Antibody Fv variants against RNA polymerase Rpb6

The target was eukaryotic RNA polymerase Rpb6: MTKYEKARILGTRALQISMNAPVLVDLEGETDPLQIAIKELREKKIPLVVRRFMPDGWYEDWTCEELLQ

The starting Fv, numbered sequentially along each chain, was: VH: QVQLQQSGPRLVRPSQTLSLTCAISGDSVSSSEAFWSWIRQSPSRGLEWLGRTYYVGSWYNDYAVSVKSRITVNPDTSRNQFTLQLNSVTPEDTALYYCARFDRRVIIAPGFYKDYWGQGTLVTVSS VL: QSALTQPASVSGSPGQSITISCTGTSSDARAWDRVNWYQQHPDKAPKVLLYEVSFRPSGVSSRFSGSKSGNTASLTISGLQAEDQADYHCSSLAEKGYWVFGGGTKLTVL

Modelled complex:
């Protein structure tokens, strides 16, 4: 997972959480959407897919879990 | 919510240029998360993807081989729309023309794929 | 791939299951992960039913399912209803990022 992809995943997920999307980890007192998203990423719980476009116009879809291996 | 509204003439004479416009509301034509596309449909050929324009740091176009020599798809950022120009039309270009927004997002929630289509414009090419 | 082949028509009675095939000739495995299915009622634009073989967008009934085997993708409609009477199109992403469509299948609900 590139630094750019990680930033986009965390930003997108934090926005969803701030808009009342269900949180997929135990909060343990955390209320900041970005910190919650960071915890979700560490626990491989982020329900987002990264689409990587190729130069030839094709694309591949990767789960966050797949990219963290 | 994204909506696409088509406009343009319904009758075009052979050898002229077919020009259609697709106005966008609820999104920007310069969004890096969209492919702005034209598709046509006829009884003899079914659905036919024609081409697209999109913005990723710069403007790009892709065109179907069958029409590549005659087609241009242009964005218009000031009016938030995109256009189809198809040169040197013949009666075989008679079809129902759709504009569409196809997804170019790089961060996707599974099950939330969505494309958006215009209402369609039937274009007849005849004398 | 340059073309996708679908049966011109299929029919079924309410409550039955039917399957529509979409067959291509591409040897590129990426094409067969990128098959979409569209439903089109008369005088309406196509509406996506399934993307990437088997994934349903939100709001699409679980009666619609998809699969692939070799160079063939399949759309299955279970519990057939009168409202399912429509044209069905498959599409695939071609080698240069172009989309190609099948010829379409008219489903008649008897």
């Amino acid at each position: 997972m590139t630094k750019y992809e990680k930033a986009r995943i965390l930003g997108t997920r934090a926005l969803q959480i701030s808009m009342n999307a269900p949180v997929l980890v135990d909060l343990e007192g955390e209320t900041d959407p970005l910190q919650i998203a960071i915890k979700e990423l560490r626990e491989k719980k982020i329900p987002l897919v990264v689409r990587r476009f190729m130069p030839d116009g094709w694309y591949e879809d990767w789960t966050c879990e797949e990219l963290l291996q | 919510q994204v909506q696409l509204q088509q406009s343009g003439p319904r009758l075009v004479r052979p050898s002229q240029t077919l020009s259609l416009t697709c106005a966008i509301s609820g999104d920007s034509v310069s969004s890096s998360e969209a492919f702005w596309s034209w598709i046509r449909q006829s009884p003899s050929r079914g659905l036919e993807w024609l081409g697209r324009t999109y913005y990723v740091g710069s403007w790009y176009n892709d065109y179907a081989v069958s029409v590549k020599s005659r087609i241009t798809v242009n964005p218009d950022t000031s009016r938030n729309q995109f256009t189809l120009q198809l040169n040197s039309v013949t009666p075989e270009d008679t079809a129902l023309y759709y504009c569409a927004r196809f997804d170019r997002r790089v961060i996707i929630a599974p099950g939330f794929y969505k494309d958006y289509w215009g209402q369609g414009t039937l274009v007849t090419v005849s004398s | 791939q340059s073309a996708l082949t679908q049966p011109a028509s299929v029919s079924g009675s309410p409550g039955q299951s039917i399957t529509i095939s979409c067959t291509g000739t591409s040897s590129d495995a990426r094409a067969w992960d990128r098959v979409n299915w569209y439903q089109q009622h008369p005088d309406k634009a196509p509406k996506v039913l399934l993307y990437e073989v088997s994934f349903r967008p939100s709001g699409v009934s679980s009666r619609f399912s998809g699969s692939k085997s070799g160079n063939t993708a399949s759309l299955t409609i279970s519990g057939l209803q009168a409202e399912d009477q429509a044209d069905y199109h498959c599409s695939s992403l071609a080698e240069k990022g172009y989309w190609v469509f099948g010829g379409g299948t008219k489903l008649t609900v008897l």

All structures and effects described here were computed, not measured in experiments.

The first step changed heavy-chain isoleucine 107 to leucine, which was predicted to destabilize the complex. In CDR-H3, Ile107 had rested against target Arg8, Ile9, Thr12 and Leu48, whereas the leucine variant could not be placed reliably on the target. The two side chains are equal in size and both hydrophobic, so this patch may be sensitive to where the side chain branches. The starting design remained the current lead.

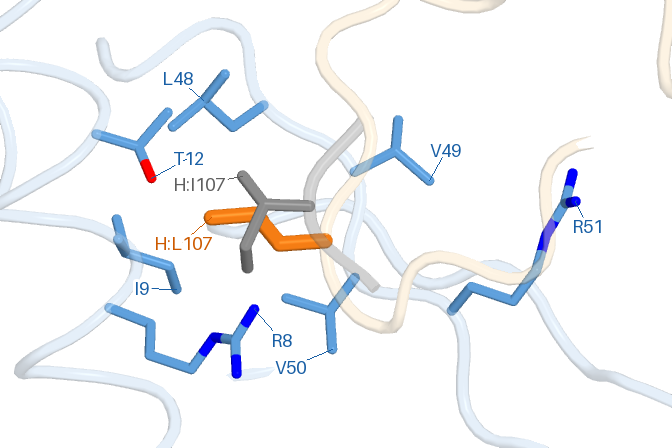
Heavy-chain isoleucine 107 (gray) to leucine (orange), with target residues including Arg8, Ile9, Thr12 and Leu48 in blue. Dashes in these pictures mark polar contacts in a single prediction; the text counts only contacts that most of the models share.

The next step combined heavy-chain arginine 104 to tyrosine, heavy-chain isoleucine 108 to valine and light-chain alanine 31 to leucine. The result was expected to be a weaker binder and was dropped. Heavy-chain Arg104 had lain against target Phe53, and light-chain Ala31 against target Trp58. Heavy-chain Ile108 had touched target Arg51 and shared a backbone hydrogen bond with target Val49. The variant gave no trustworthy arrangement, and no single change could be blamed.

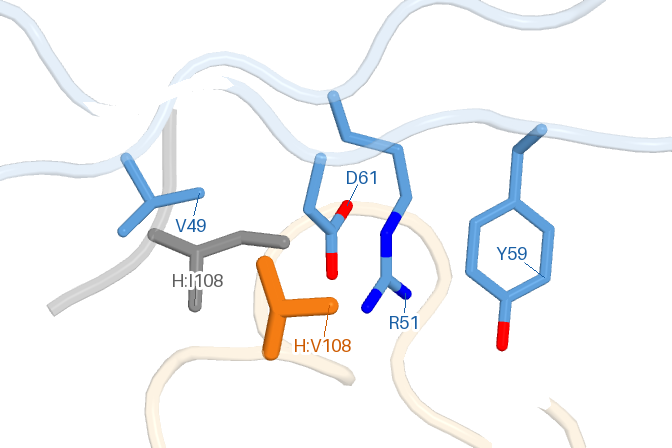
Heavy-chain isoleucine 108 to valine, laid onto the earlier design's pose, near target Val49, Arg51, Tyr59 and Asp61.

Changing heavy-chain isoleucine 107 to aspartate was predicted to be harmful. The packing against target Arg8, Ile9, Thr12 and Leu48 gave way to a complex of uncertain geometry. Although a carboxylate can pair with arginine, it probably could not replace the nonpolar surface that isoleucine offered here. Isoleucine stayed.

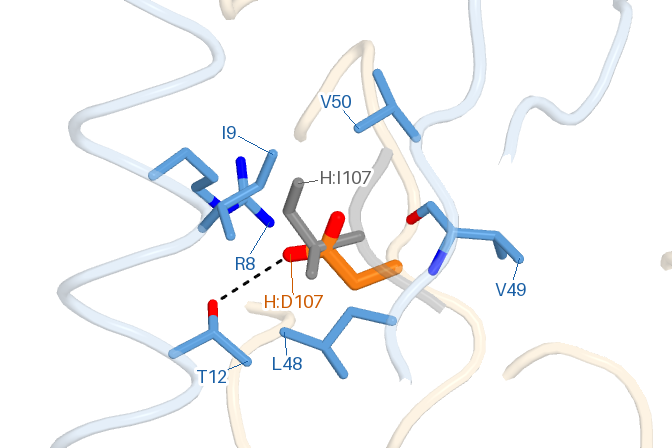
Heavy-chain isoleucine 107 to aspartate, among target Arg8, Ile9, Thr12 and Leu48.

Heavy-chain arginine 105 to isoleucine, also in CDR-H3, was predicted to stabilize the complex greatly, and the variant became the current lead. The arginine had only grazed target Arg51 and Phe53, while the isoleucine packed against target Glu5 and Arg52. A compact hydrophobic residue plausibly suited this arginine-rich surface better than another positive charge.

The binder also shifted on the target, so the benefit may not have been purely local. Heavy-chain Glu33 traded its salt bridge with target Arg8 for contact with target Tyr4, and heavy-chain Arg52 and Tyr60 reached target Phe53 and Pro55, respectively. Heavy-chain Val106 left target Phe53, and light-chain Arg30 lost its salt bridge with target Asp56.

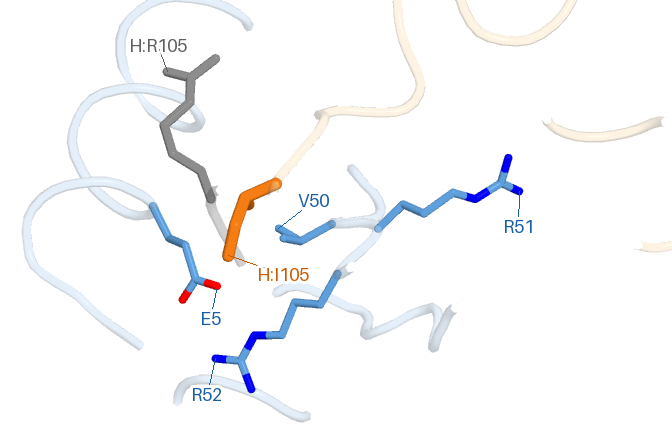
Heavy-chain arginine 105 to isoleucine, with the old binder laid onto the new pose, beside target Glu5, Val50, Arg51 and Arg52.

With heavy-chain isoleucine 108 changed to leucine, the design was expected to be a stronger binder, and the change was carried forward. Both residues made the backbone hydrogen bond with target Val49 and lay against target Val49 and Arg51. Leucine may have fitted more comfortably, but the contacts did not explain the gain.

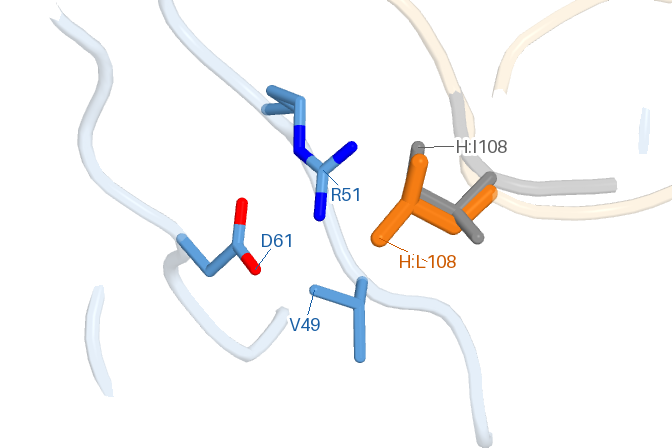
Heavy-chain isoleucine 108 to leucine, next to target Val49, Arg51 and Asp61.

In CDR-L3, light-chain leucine 93 to asparagine was predicted to be harmless but of no benefit, and it was not kept. Leucine had touched target Trp58, whereas the polar asparagine found no lasting partner. Light-chain Asp28 also lost contact with target Trp58, and light-chain Asp33 lost a backbone hydrogen bond to target Arg51. These interactions apparently contributed little in this design.

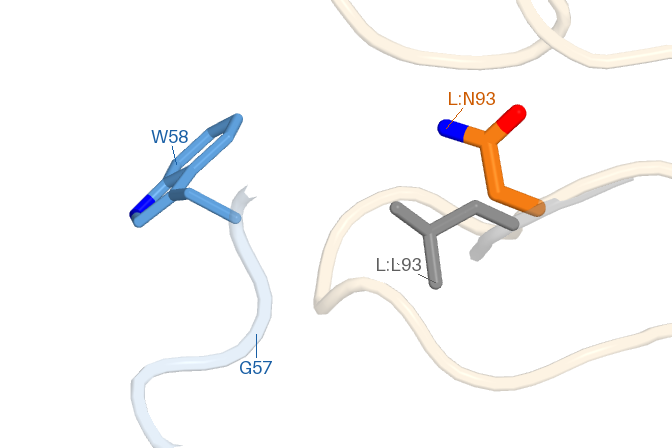
Light-chain leucine 93 to asparagine, near target Gly57 and Trp58.

Another step joined heavy-chain arginine 104 to tryptophan, heavy-chain isoleucine 107 to histidine and light-chain tryptophan 99 to tyrosine. Together they were predicted to destabilize the complex severely, so the current lead stood. Heavy-chain Arg104 had packed against target Phe53 and hydrogen-bonded to its backbone, and heavy-chain Ile107 had covered target Arg8, Thr12, Leu48 and Val50. Light-chain Trp99 had made no consistent contact. No dependable binding mode emerged for the variant. Losing the isoleucine was a plausible cause, given the earlier single changes there, but this step did not isolate it.

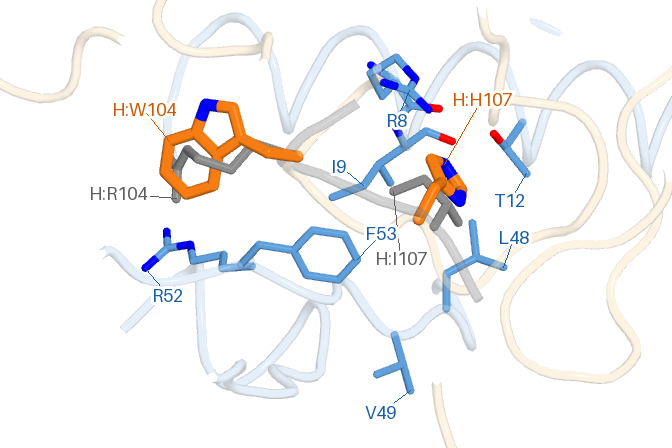
Heavy-chain isoleucine 107 to histidine and arginine 104 to tryptophan, laid onto the earlier design's pose, with target Arg8, Thr12, Leu48 and Phe53.

Heavy-chain glutamate 33 to aspartate, heavy-chain arginine 104 to leucine and light-chain arginine 34 to valine were then made together. The set was predicted to be helpful, and all three entered the current lead. In CDR-H1, Asp33 kept the contact with target Tyr4 and added a salt bridge with target Arg8. Heavy-chain Leu104 retained only the backbone-to-backbone hydrogen bond with target Phe53. In CDR-L1, Val34 still touched target Phe53 and Tyr59, and it packed against target Arg51, where the arginine had brought a like charge close.

Elsewhere, heavy-chain Ser32 and Asp103 gained contact with target Tyr4 and Arg8, respectively. Against that, heavy-chain Arg101 drew near the like charge of target Arg8, heavy-chain Phe112 lost a backbone hydrogen bond to that residue, and heavy-chain Ile105 left target Arg52. Removing positive charge from a binder facing several arginines may have helped, though no change could be credited alone.

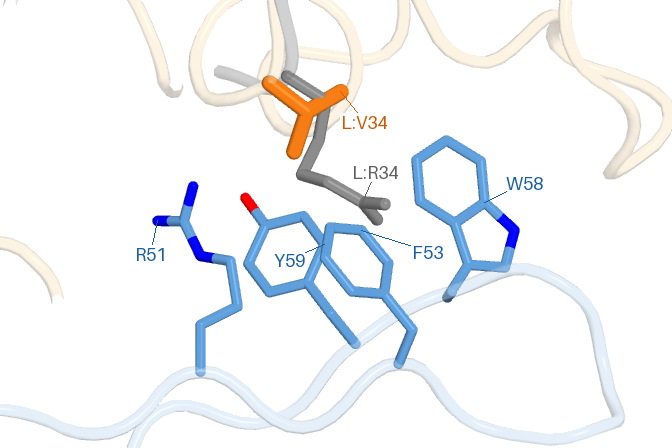
Light-chain arginine 34 to valine, with target Arg51, Phe53, Trp58 and Tyr59.

Heavy-chain phenylalanine 112 to tryptophan was predicted to leave the stability of the complex about the same. Either ring in this CDR-H3 position lay against target Arg8, and the larger one found no further partner. Phenylalanine was retained.

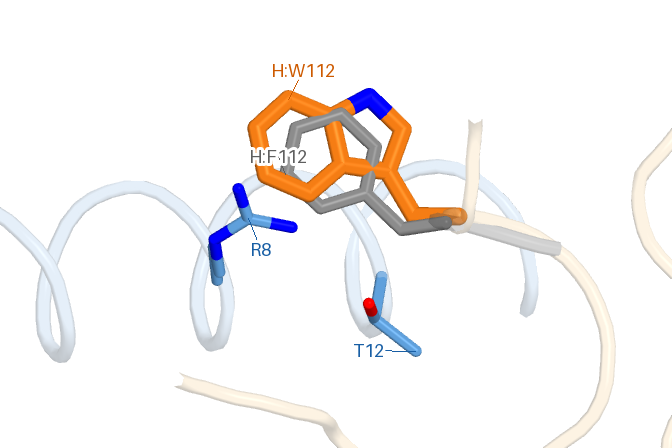
Heavy-chain phenylalanine 112 to tryptophan, beside target Arg8 and Thr12.

The following step changed heavy-chain aspartate 33 to glutamate, leucine 104 to threonine and leucine 108 to lysine. This variant was expected to be neither a stronger nor a weaker binder and was not adopted. Heavy-chain Glu33 lost the salt bridge with target Arg8, while heavy-chain Thr104 preserved the backbone bond with target Phe53. Heavy-chain Lys108 kept leucine's contacts and formed a salt bridge with target Asp61, but placed its charge near target Arg51. These gains and losses, along with rearrangements around target Tyr4 and heavy-chain Ile105, may have cancelled out.

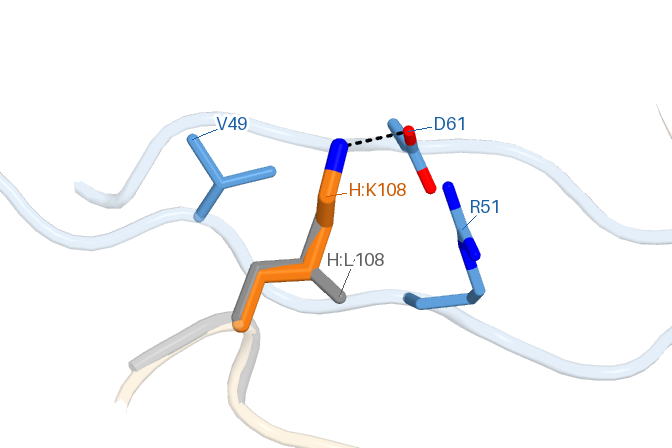
Heavy-chain leucine 108 to lysine, with target Val49, Arg51 and Asp61.

Light-chain leucine 93 to valine was predicted to be neutral, and leucine stayed. The shorter side chain lost target Trp58 and only brushed target Gly57. Light-chain Arg30 lost a backbone hydrogen bond to target Tyr59, and light-chain Val34 and Trp99 drew away from target Arg51 and Phe53, respectively. As with asparagine, the result suggested a tolerant position.

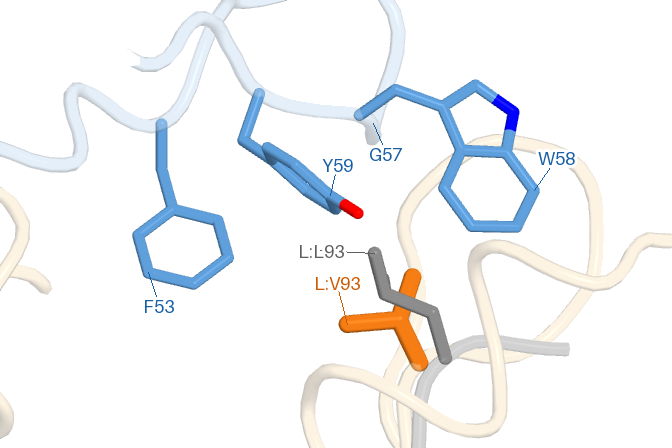
Light-chain leucine 93 to valine, near target Phe53, Gly57, Trp58 and Tyr59.

Changing heavy-chain alanine 109 to tryptophan gave a design expected to be a weaker binder, which was set aside. In CDR-H3, alanine had made only glancing contact with target Thr12, Gln16 and Leu48, and tryptophan packed against each of them. The added contact did not explain the loss, although such bulk may have strained the fit of the loop.

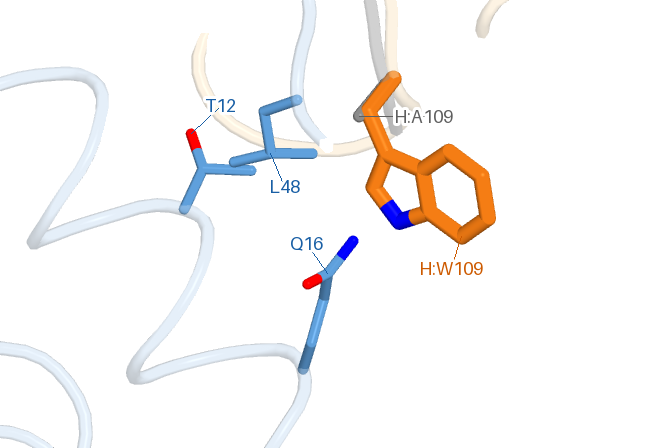
Heavy-chain alanine 109 to tryptophan, facing target Thr12, Gln16 and Leu48.

Heavy-chain alanine 109 to leucine was predicted to be very harmful, so alanine was kept. Leucine pressed against target Thr12 and Leu48, and heavy-chain Ile105 and light-chain Ala31 gained contact with target Arg52 and Trp58, respectively. Meanwhile, heavy-chain Ser32 left target Tyr4, heavy-chain Asp33 lost its salt bridge with target Arg8, and heavy-chain Arg101 moved away from that residue. A larger side chain may have disturbed how the binder sat on the target helix. Size alone was not the explanation, since leucine fared worse than tryptophan.

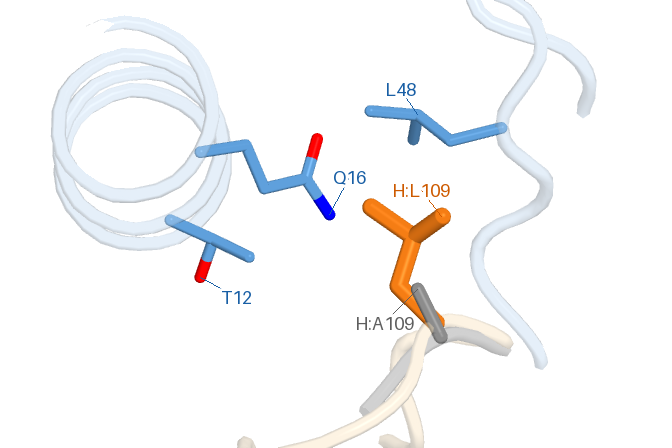
Heavy-chain alanine 109 to leucine, facing target Thr12, Gln16 and Leu48.

Light-chain valine 34 to isoleucine was predicted neither to stabilize nor to destabilize the complex. Both residues lay against target Arg51, Phe53 and Tyr59, although heavy-chain Val56 lost contact with target Pro55 in the variant. The site seemed to accept the extra carbon without benefit, and valine remained.

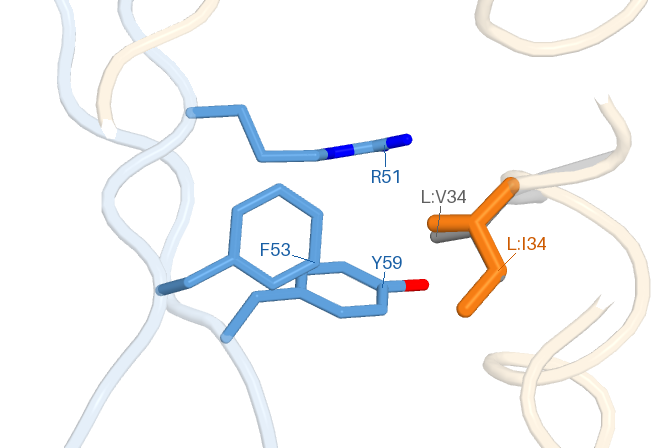
Light-chain valine 34 to isoleucine, among target Arg51, Phe53 and Tyr59.

Heavy-chain phenylalanine 112 to tyrosine was predicted to be harmless but no improvement, leaving the current lead in place. Phenylalanine had packed against target Arg8, while tyrosine only skimmed target Arg8 and Thr12. Taken with the tryptophan variant, this suggested that the choice of aromatic ring mattered little.

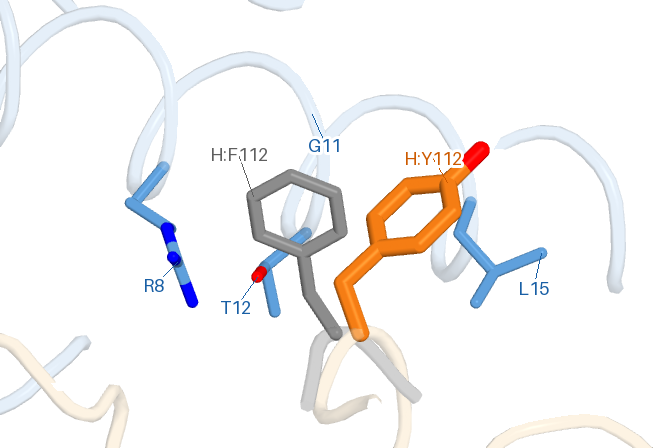
Heavy-chain phenylalanine 112 to tyrosine, near target Arg8, Gly11, Thr12 and Leu15.

The best design overall carried heavy-chain Asp33, Leu104, Ile105 and Leu108 together with light-chain Val34. It was expected to be a far stronger binder than the start, and its interface was modelled with moderate confidence.

Its sequence was: VH: QVQLQQSGPRLVRPSQTLSLTCAISGDSVSSSDAFWSWIRQSPSRGLEWLGRTYYVGSWYNDYAVSVKSRITVNPDTSRNQFTLQLNSVTPEDTALYYCARFDLIVILAPGFYKDYWGQGTLVTVSS VL: QSALTQPASVSGSPGQSITISCTGTSSDARAWDVVNWYQQHPDKAPKVLLYEVSFRPSGVSSRFSGSKSGNTASLTISGLQAEDQADYHCSSLAEKGYWVFGGGTKLTVL

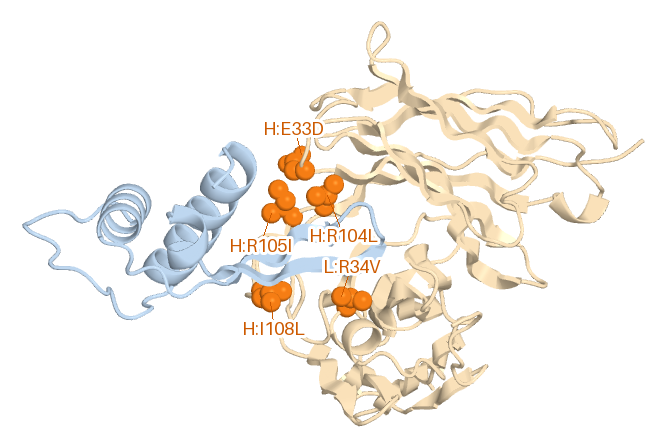
The whole final complex, with the target in pale blue, the binder in pale orange and the side chains that differ from the start as orange spheres.

Against Rpb6, the predictions favored a CDR-H3 that paired its backbone with the target strand, with heavy-chain residues 104, 106 and 108 bonding to target Phe53, Arg51 and Val49. They favored isoleucine at heavy-chain 105, against target Tyr4, Glu5 and Arg8, and at heavy-chain 107, against target Arg8, Ile9, Thr12, Leu48 and Val50. Leucine was preferred to isoleucine at heavy-chain 108, and a small alanine was preferred at 109. An acidic heavy-chain residue 33 near target Arg8 and an aliphatic light-chain residue 34 near target Arg51, Phe53 and Tyr59 also appeared suitable, though the gain involving them came from a combined step. Light-chain 93 tolerated both substitutes tried, and heavy-chain 112 accepted other aromatic rings. The predictions argued against replacing heavy-chain Ile107, enlarging heavy-chain Ala109, or placing arginine at heavy-chain 105 and, less certainly, at light-chain 34.